Shaping a minibinder against 4-alpha-L-fucosyltransferase

A tyrosine on a largely hydrophobic helix sits at the centre of this site on 4-alpha-L-fucosyltransferase from Enterobacteriaceae. The binder facing it is a helical protein of 63 residues. All structures and outcomes here are model predictions, and none has been measured.

Target sequence: MESLNTLHVVPDDKFSNMVHRDFERFGINNKYICFENPDNFNYIKGWKPDTIKKNDLNIYIKAHDISIVIFHSLLDKFILTKLPRDLVVVWCGWGYDYYSYFLSKYYPHGMILNHTKSVFNDSKKKKNITIMELLKGGYRVARRKFLNKIYPPRRITTYIDYFVPVISTEFSLIRDANPWFSCEFLSWSYGTLEEDYNTCSHEIFHSCNILVGNSATPENNHIEAFEFIQSNIDWQFRKIYCPLSYGDLAYAKKIKDIGVAFFGENFIPLMTFLDKKEYNEILSSCELLIFNHIRQQALGNIIAGLAMEKFILLNKKNPLCMWLDENNISYLTLDQNINVKTLSTIDKVSNKAEITKIWSISAIAEKTRKLVEITHNAAMRKK

Starting binder: DFEGMTPEEQMRYFLRHFLGMDDDFIDDFVPVFDEDDMRRFLDEYAENGDDPEKLLDFFDEFF

Predicted complex (target, then binder):
């Protein structure tokens, strides 16, 4: 009986550790590569992918008898055009790699709201760029324009057998926006509640604080979120935690100063990396988790918050709202006053039960088993 | 069309015609490549001149 080999293409990211863990549970036929070749990985820990150049991908595929390739996020989509045609190709999307590519018609003004956009634009005015960086940027723009004429999205998707969105409802959005979209849906998800999103068995503690945003990126729409808090929440007795340790440092400094201007000593900017224990203590102290993204983001924080019976507050334009509705998970939107009456509409116990069912270790293991089965069957049919 | 062109002239033609770069950018871009790089570009062009996608592989090594 012939063994089939699966290649995982992973970036240096904490999700890559989840990939290695979850797929290694199903056998020894997995290979892992990274196109980055740092002296030390920043996020990959306890294991190491093979590091190769993009131009060596086809040599690697042949040398290791690869039948299935899974891209964990995919920014350089033109790499697909160079692959052997007899491969099963899976794209596990992370959001940033497919929102502008497939969903831009839903964002005619972009994904950053006006007041936050103004702050972000101001933070960029002092950036120094070397001559080599300018040449690299110019080449990449010219290359993309040239290849897009040959390989528009309609043609690129013909190289992909299966697409895995972050949430299942995004697949319908992609097909509605792109009637030519030919990829088949696969359901798979990064991480488990018990192992990654902090957990089973915690007692719920009294909490009154606010968490706003998840990173120092302008898609958090921090300014509009601060305006909402100031106008619609009794914030004066609460600490307002704002994670700003990951992303754009110049932007983070602007948001820190503006948050202090809005809330004074109540505003607690988290400017340095916190380990999982420290972050979970802050999250546990919060009552309200506020994420003002208008595209799908912050899902890990949302999963953890729901499991801790926290109130989730979202922008109503966020596609996560549709997914939460379909899963009978209740949340509030950033277009209403937040008080005892509005909070009482939320069933936190039911929310915890639903997210635990969806993201349990056993639920994710079943998704992984199905993905392996489907991709292996598809690869056998191509042989 | 390329008969009698130097490797540099062929590279400039490709950058202008297929990639749509302007002359000022090309003048800054071409000096990145040394004589060995130009010889490799000439060899790539001779082998793959009717496939501009493969000529991008040469530039992708640098960027």
């Amino acid at each position: 009986m012939e063994s089939l080999n699966t290649l995982h293409v992973v970036p240096d990211d904490k999700f890559s550790n989840m990939v290695h863990r979850d797929f290694e549970r199903f056998g020894i036929n997995n290979k892992y590569i990274c196109f980055e070749n740092p002296d030390n990985f920043n996020y990959i820990k306890g294991w190491k992918p093979d590091t190769i150049k993009k131009n060596d991908l086809n040599i690697y595929i042949k040398a290791h008898d690869i039948s299935i390739v899974i891209f964990h996020s995919l920014l350089d989509k033109f790499i697909l055009t160079k692959l052997p045609r007899d491969l099963v190709v899976v794209w596990c999307g992370w959001g940033y790699d497919y929102y502008s590519y497939f969903l831009s018609k839903y964002y005619p003004h972009g994904m950053i709201l006006n007041h936050t956009k103004s702050v972000f634009n101001d933070s960029k005015k002092k950036k120094n760029i070397t001559i080599m960086e300018l040449l690299k940027g110019g080449y990449r723009v010219a290359r993309r324009k040239f290849l897009n004429k040959i390989y528009p999205p309609r043609r690129i998707t013909t190289y992909i057998d299966y697409f895995v969105p972050v949430i299942s409802t995004e697949f319908s959005l992609i097909r509605d926006a792109n009637p030519w979209f030919s990829c088949e849906f696969l359901s798979w998800s990064y991480g488990t509640l018990e192992e990654d999103y902090n957990t089973c068995s915690h007692e719920i503690f009294h909490s009154c604080n606010i968490l706003v945003g998840n990173s120092a990126t302008p898609e958090n729409n921090h300014i509009e979120a601060f305006e909402f808090i100031q106008s619609n929440i009794d914030w004066q007795f609460r600490k307002i935690y704002c994670p700003l340790s990951y992303g754009d440092l110049a932007y983070a400094k602007k948001i820190k100063d503006i948050g202090v201007a809005f809330f004074g000593e109540n505003f607690i900017p988290l400017m340095t990396f916190l380990d999982k224990k420290e972050y979970n203590e802050i999250l546990s102290s919060c009552e309200l988790l506020i994420f003002n993204h208008i595209r799908q983001q912050a899902l890990g924080n949302i999963i953890a918050g729901l499991a801790m019976e926290k109130f989730i507050l979202l922008n109503k334009k966020n596609p996560l709202c549709m997914w939460l509705d379909e899963n009978n998970i209740s949340y509030l939107t950033l277009d209403q006053n937040i008080n005892v009456k509005t909070l009482s509409t939320i069933d936190k116990v039911s929310n915890k039960a639903e997210i635990t069912k969806i993201w349990s270790i056993s639920a994710i293991a079943e998704k992984t088993r199905k993905l392996v089965e489907i991709t292996h069957n598809a690869a056998m049919r191509k042989k | 069309d390329f008969e009698g062109m130097t490797p540099e002239e062929q590279m400039r033609y490709f950058l202008r015609h297929f990639l749509g770069m302007d002359d000022d950018f090309i003048d800054d871009f071409v000096p990145v490549f040394d004589e060995d790089d130009m010889r490799r570009f000439l060899d790539e062009y001779a082998e793959n001149g009717d496939d501009p996608e493969k000529l991008l592989d040469f530039f992708d090594e640098f960027f």

That tyrosine is the target's Y139, with L135, A142, R143 and F146 nearby. The binder approaches through helices 1, 2 and 4 and adjoining loops. Each candidate is made from, and compared with, the current lead, initially the starting binder. Changes always refer to binder residues.

The first candidate combines L19F, M21Y and D57W. L19 in helix 1 rests on the target's Y139 and F146, loop residue M21 touches Y139 and A142, and D57 in helix 4 forms a salt bridge with K82. If these changes were made, binding would probably be severely compromised. The model finds no reliable docked arrangement. Added bulk or the loss of D57's charge could be responsible.

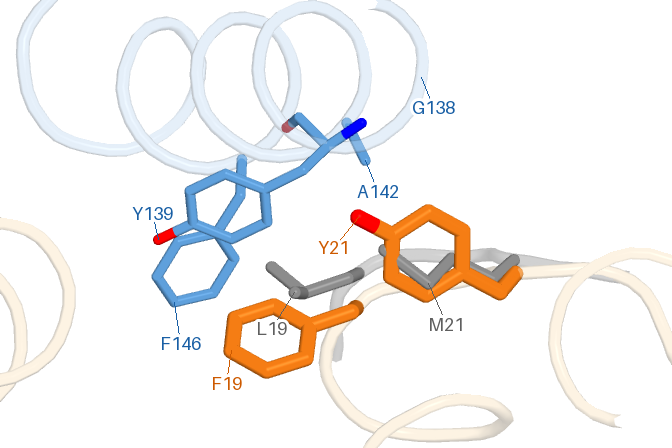
M21Y and L19F, overlaid on the lead's pose near target G138, Y139, A142 and F146, with old side chains gray, new ones orange and target residues blue. Each close-up shows one of several predicted models, with close polar atoms joined by dashes; the text counts only contacts that most of the models share.

Next come M21L and E61R. M21 lies against the target's Y139 and A142, while E61 in helix 4 only grazes N55. Note: this pair is expected to weaken the complex. L21 keeps A142 but loses Y139, and R61 finds no lasting partner. Branched leucine may lack methionine's reach, though the charge reversal could also matter.

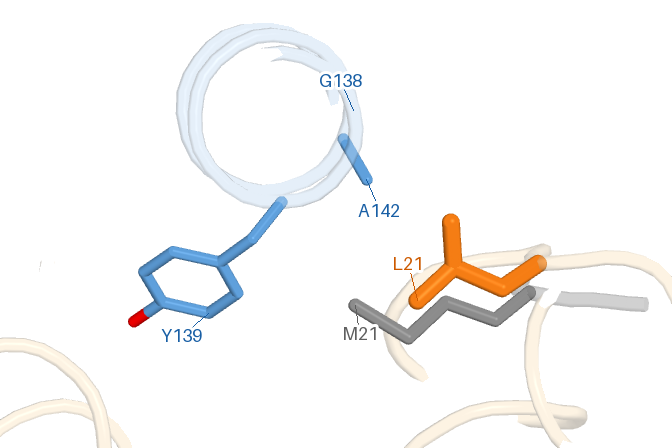
M21L beside target G138, Y139 and A142.

Another candidate carries L56Y, E61S and F63D. L56 in helix 4 nestles against the target's Y139, F146 and L147, and its backbone hydrogen-bonds to Y139. E61 brushes N55, and the terminal F63 leans on K136 and Y139. Per the model, these changes probably impair recognition greatly. No dependable pose emerges. Tyrosine may crowd position 56, and aspartate is a poor substitute for a ring covering nonpolar surface.

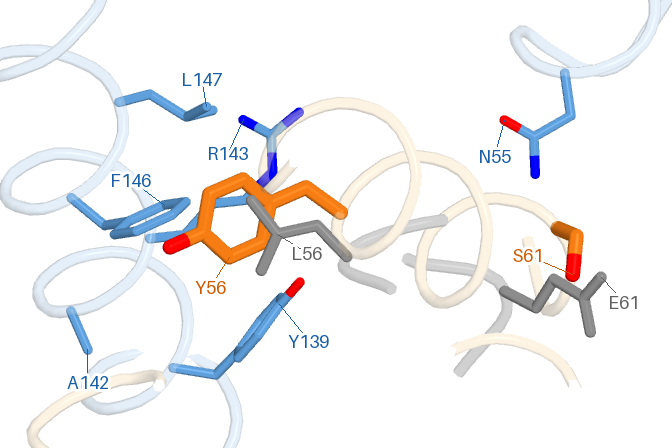
L56Y and E61S, overlaid on the lead's pose near target N55, Y139, R143, F146 and L147.

D28Y and L56F follow. D28 in helix 2 skims the target's L135, and L56 sits among Y139, F146 and L147. With these changes, binding would probably be much poorer. The binder cannot be placed with confidence. Phenylalanine is hydrophobic like leucine, so shape may be the problem, unless D28Y is the cause.

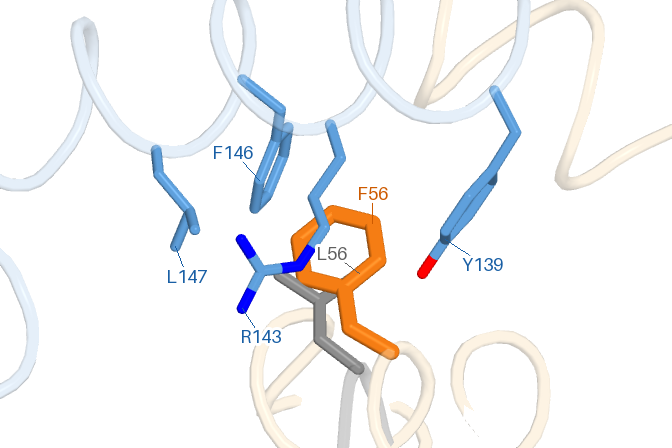
L56F among target Y139, R143, F146 and L147.

F18V and F59M replace binder rings: F18 in helix 1 meets the target's F146, and F59 in helix 4 meets Y139. Note: the pair is expected to weaken the complex sharply. The docking becomes uncertain, perhaps because neither replacement offers a broad, flat face to the target's aromatics.

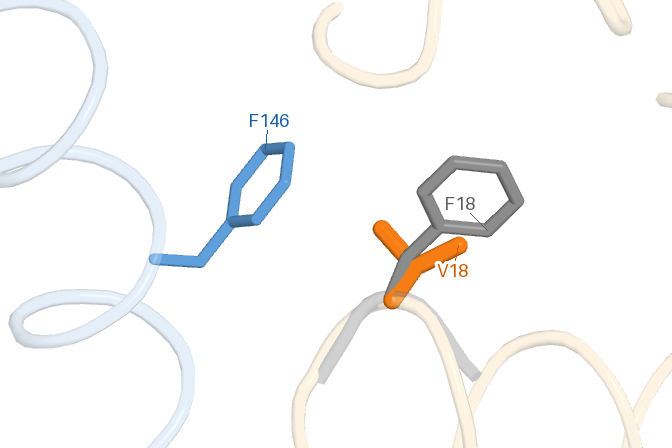
F18V next to target F146.

Within helix 4, L56M is paired with D60F. L56 contacts the target's Y139, F146 and L147, while D60 hydrogen-bonds to Y139 and forms a salt bridge with R143. Per the model, recognition probably suffers badly. No trustworthy pose remains. Phenylalanine can make neither of D60's polar bonds, a plausible cause, although flexible methionine may also fit less well at 56.

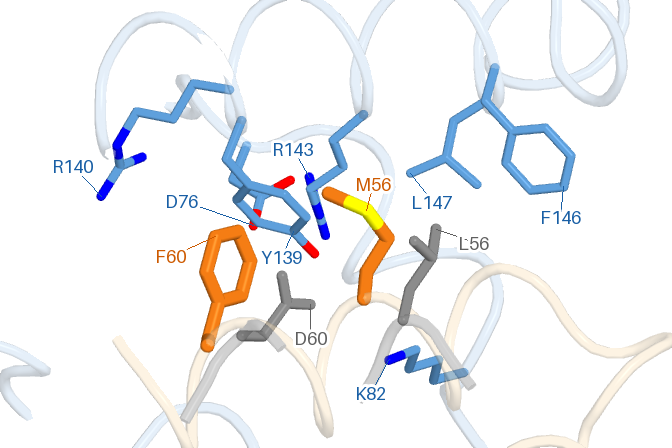
L56M and D60F, overlaid on the lead's pose near target D76, K82, Y139, R143 and F146.

In helix 2, F29M comes with P31A. F29 covers the target's L135 and Y139, and P31 has no persistent contact. If both changes were made, binding would probably improve, so this becomes the current lead. M29 keeps the same partners, A31 stays clear of the target, and binder M21 loses touch with A142. The contacts do not explain the gain. Replacing proline may steady the helix, since alanine can donate a backbone hydrogen bond.

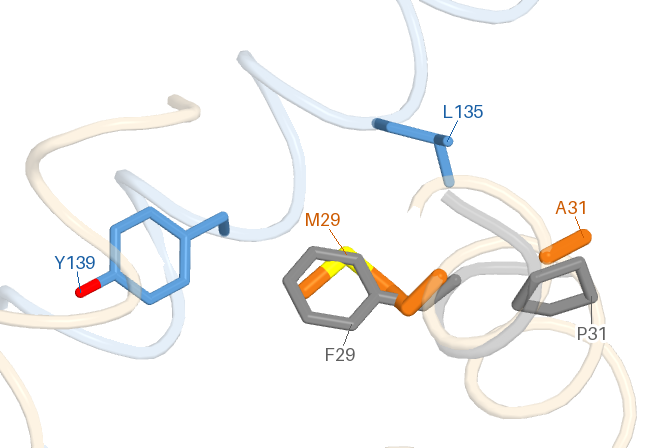
F29M and P31A, with target L135 and Y139.

The next candidate adds D22S, D51R and K54L. D22 and D51 lie in loops and K54 in helix 4, and none holds on to the target. Note: the combination is expected to strengthen the complex greatly, and it becomes the current lead. R51 hydrogen-bonds to the target's T81 and Y151, L54 settles against K82, and S22 remains unengaged. Binder E53 gains F78 and F146, while P52 leaves F146 and D60 comes near the like-charged D76. Arginine's reach and leucine's fit to the hydrocarbon stem of lysine probably extend the interface, but their shares cannot be separated.

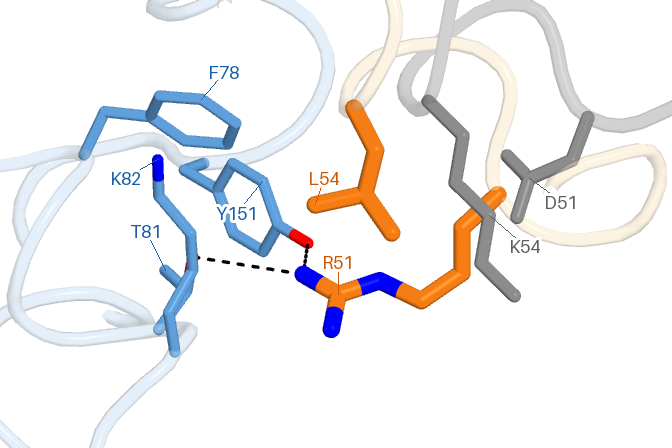
D51R and K54L near target F78, T81, K82 and Y151.

F18Y, M21F and F25T come next. F18 touches the target's F146, M21 touches Y139, and F25 in helix 2 lies over L135 and G138. Per the model, these changes probably leave recognition about the same, and they are not kept. Y18 retains F146, F21 shifts to G138 and A142, and T25 makes only faint contact with L135. The new ring at 21 may make up for the one removed at 25.

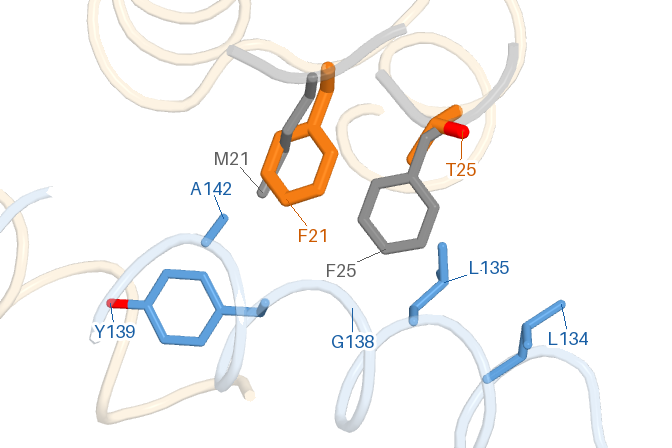
M21F and F25T along target L134, L135, G138, Y139 and A142.

Another set is D28N, M29A and E53D. In the current lead, D28 rests on the target's L135 and M29 on L135 and Y139. E53 in helix 4 runs along F78, F146, I150 and Y151, hydrogen-bonding to Y151. If these changes were made, binding would probably fall steeply. N28 and A29 only graze the target, D53 keeps just Y151, and binder R51 loses its bond to T81. Shorter side chains at 29 and 53 likely leave hydrophobic surface uncovered, even though the charge at 53 is preserved.

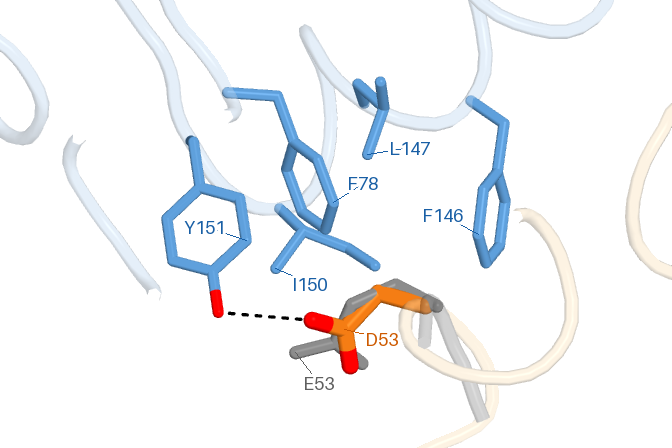
E53D near target F78, F146, L147, I150 and Y151.

M21W and R51L alter loop positions, where M21 meets the target's Y139 and R51 bonds to T81 and Y151. Note: this pair is expected to leave the complex far weaker. The model settles on no convincing pose. Leucine cannot supply arginine's hydrogen bonds, and tryptophan may be too large at 21.

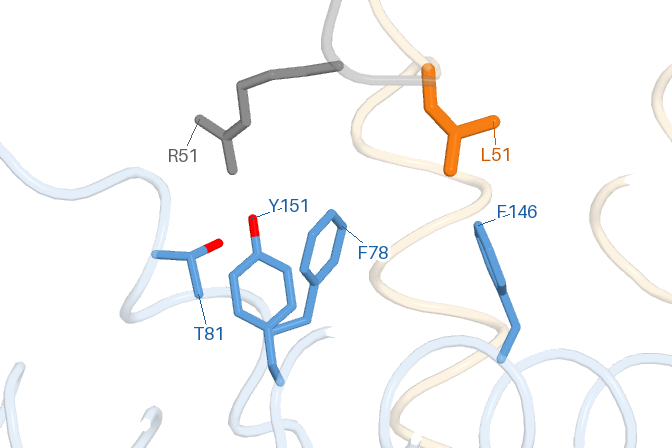
R51L, overlaid on the lead's pose near target F78, T81, F146 and Y151.

H17Y is combined with M29F. H17 in helix 1 has no regular partner, and M29 covers the target's L135 and Y139. Per the model, recognition probably stays much as it is, so the lead stands. Y17 remains unengaged, F29 keeps both contacts, and binder M21 regains A142. Position 29 seems to accept either residue, hinting that P31A contributed to the earlier gain.

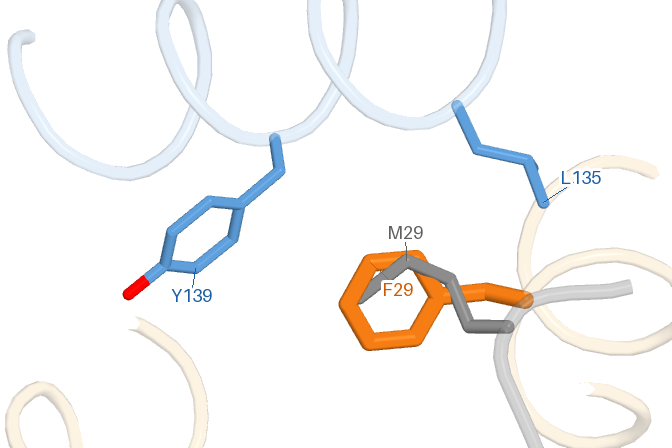
M29F against target L135 and Y139.

D60M and F63Y lie at the binder's C-terminal end. D60 bonds to the target's Y139 and R143 and sits close to D76, while F63 contacts M132, L135, K136 and Y139. If both changes were made, binding would probably be heavily compromised. No credible placement is found. Losing D60's polar bonds may outweigh any relief from D76, though the added hydroxyl at 63 could also hurt.

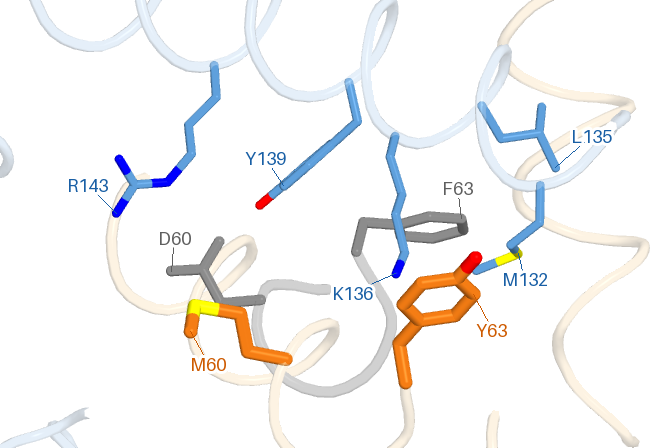
D60M and F63Y near target M132, L135, K136, Y139 and R143.

The best design overall carries F29M and P31A together with D22S, D51R and K54L. It is predicted to bind far better than the start, with a confidently modelled interface.

Final binder: DFEGMTPEEQMRYFLRHFLGMSDDFIDDMVAVFDEDDMRRFLDEYAENGDRPELLLDFFDEFF

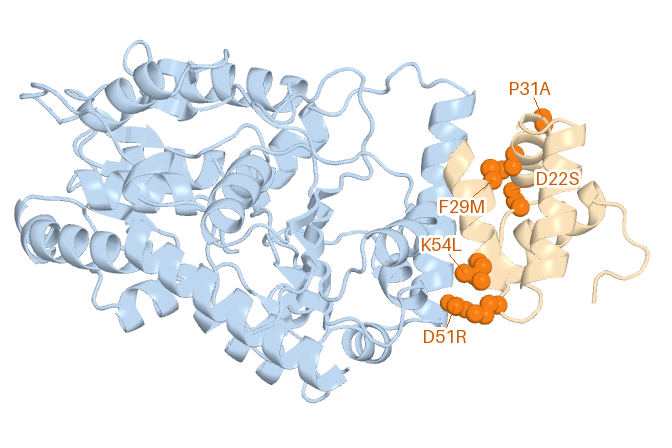
The final complex, with the target pale blue, the binder pale orange and side chains that differ from the start as orange spheres.

The predictions favor hydrophobic cover around the target's L135, Y139 and F146: leucine at binder positions 19 and 56, an aromatic ring at 18, phenylalanine at 59 and 63, and methionine or phenylalanine at 29. Around that core, they favor D60 for Y139 and R143, D57 and L54 for K82, R51 for T81 and Y151, and the long E53 reaching across F78, F146 and I150. Alanine at 31 may support helix 2.

They disfavor candidates that replace L56, exchange the polar residues at 51, 57 or 60 for hydrophobic ones, or shorten 29 and 53. Because changes always came in groups, each single-position preference is an inference.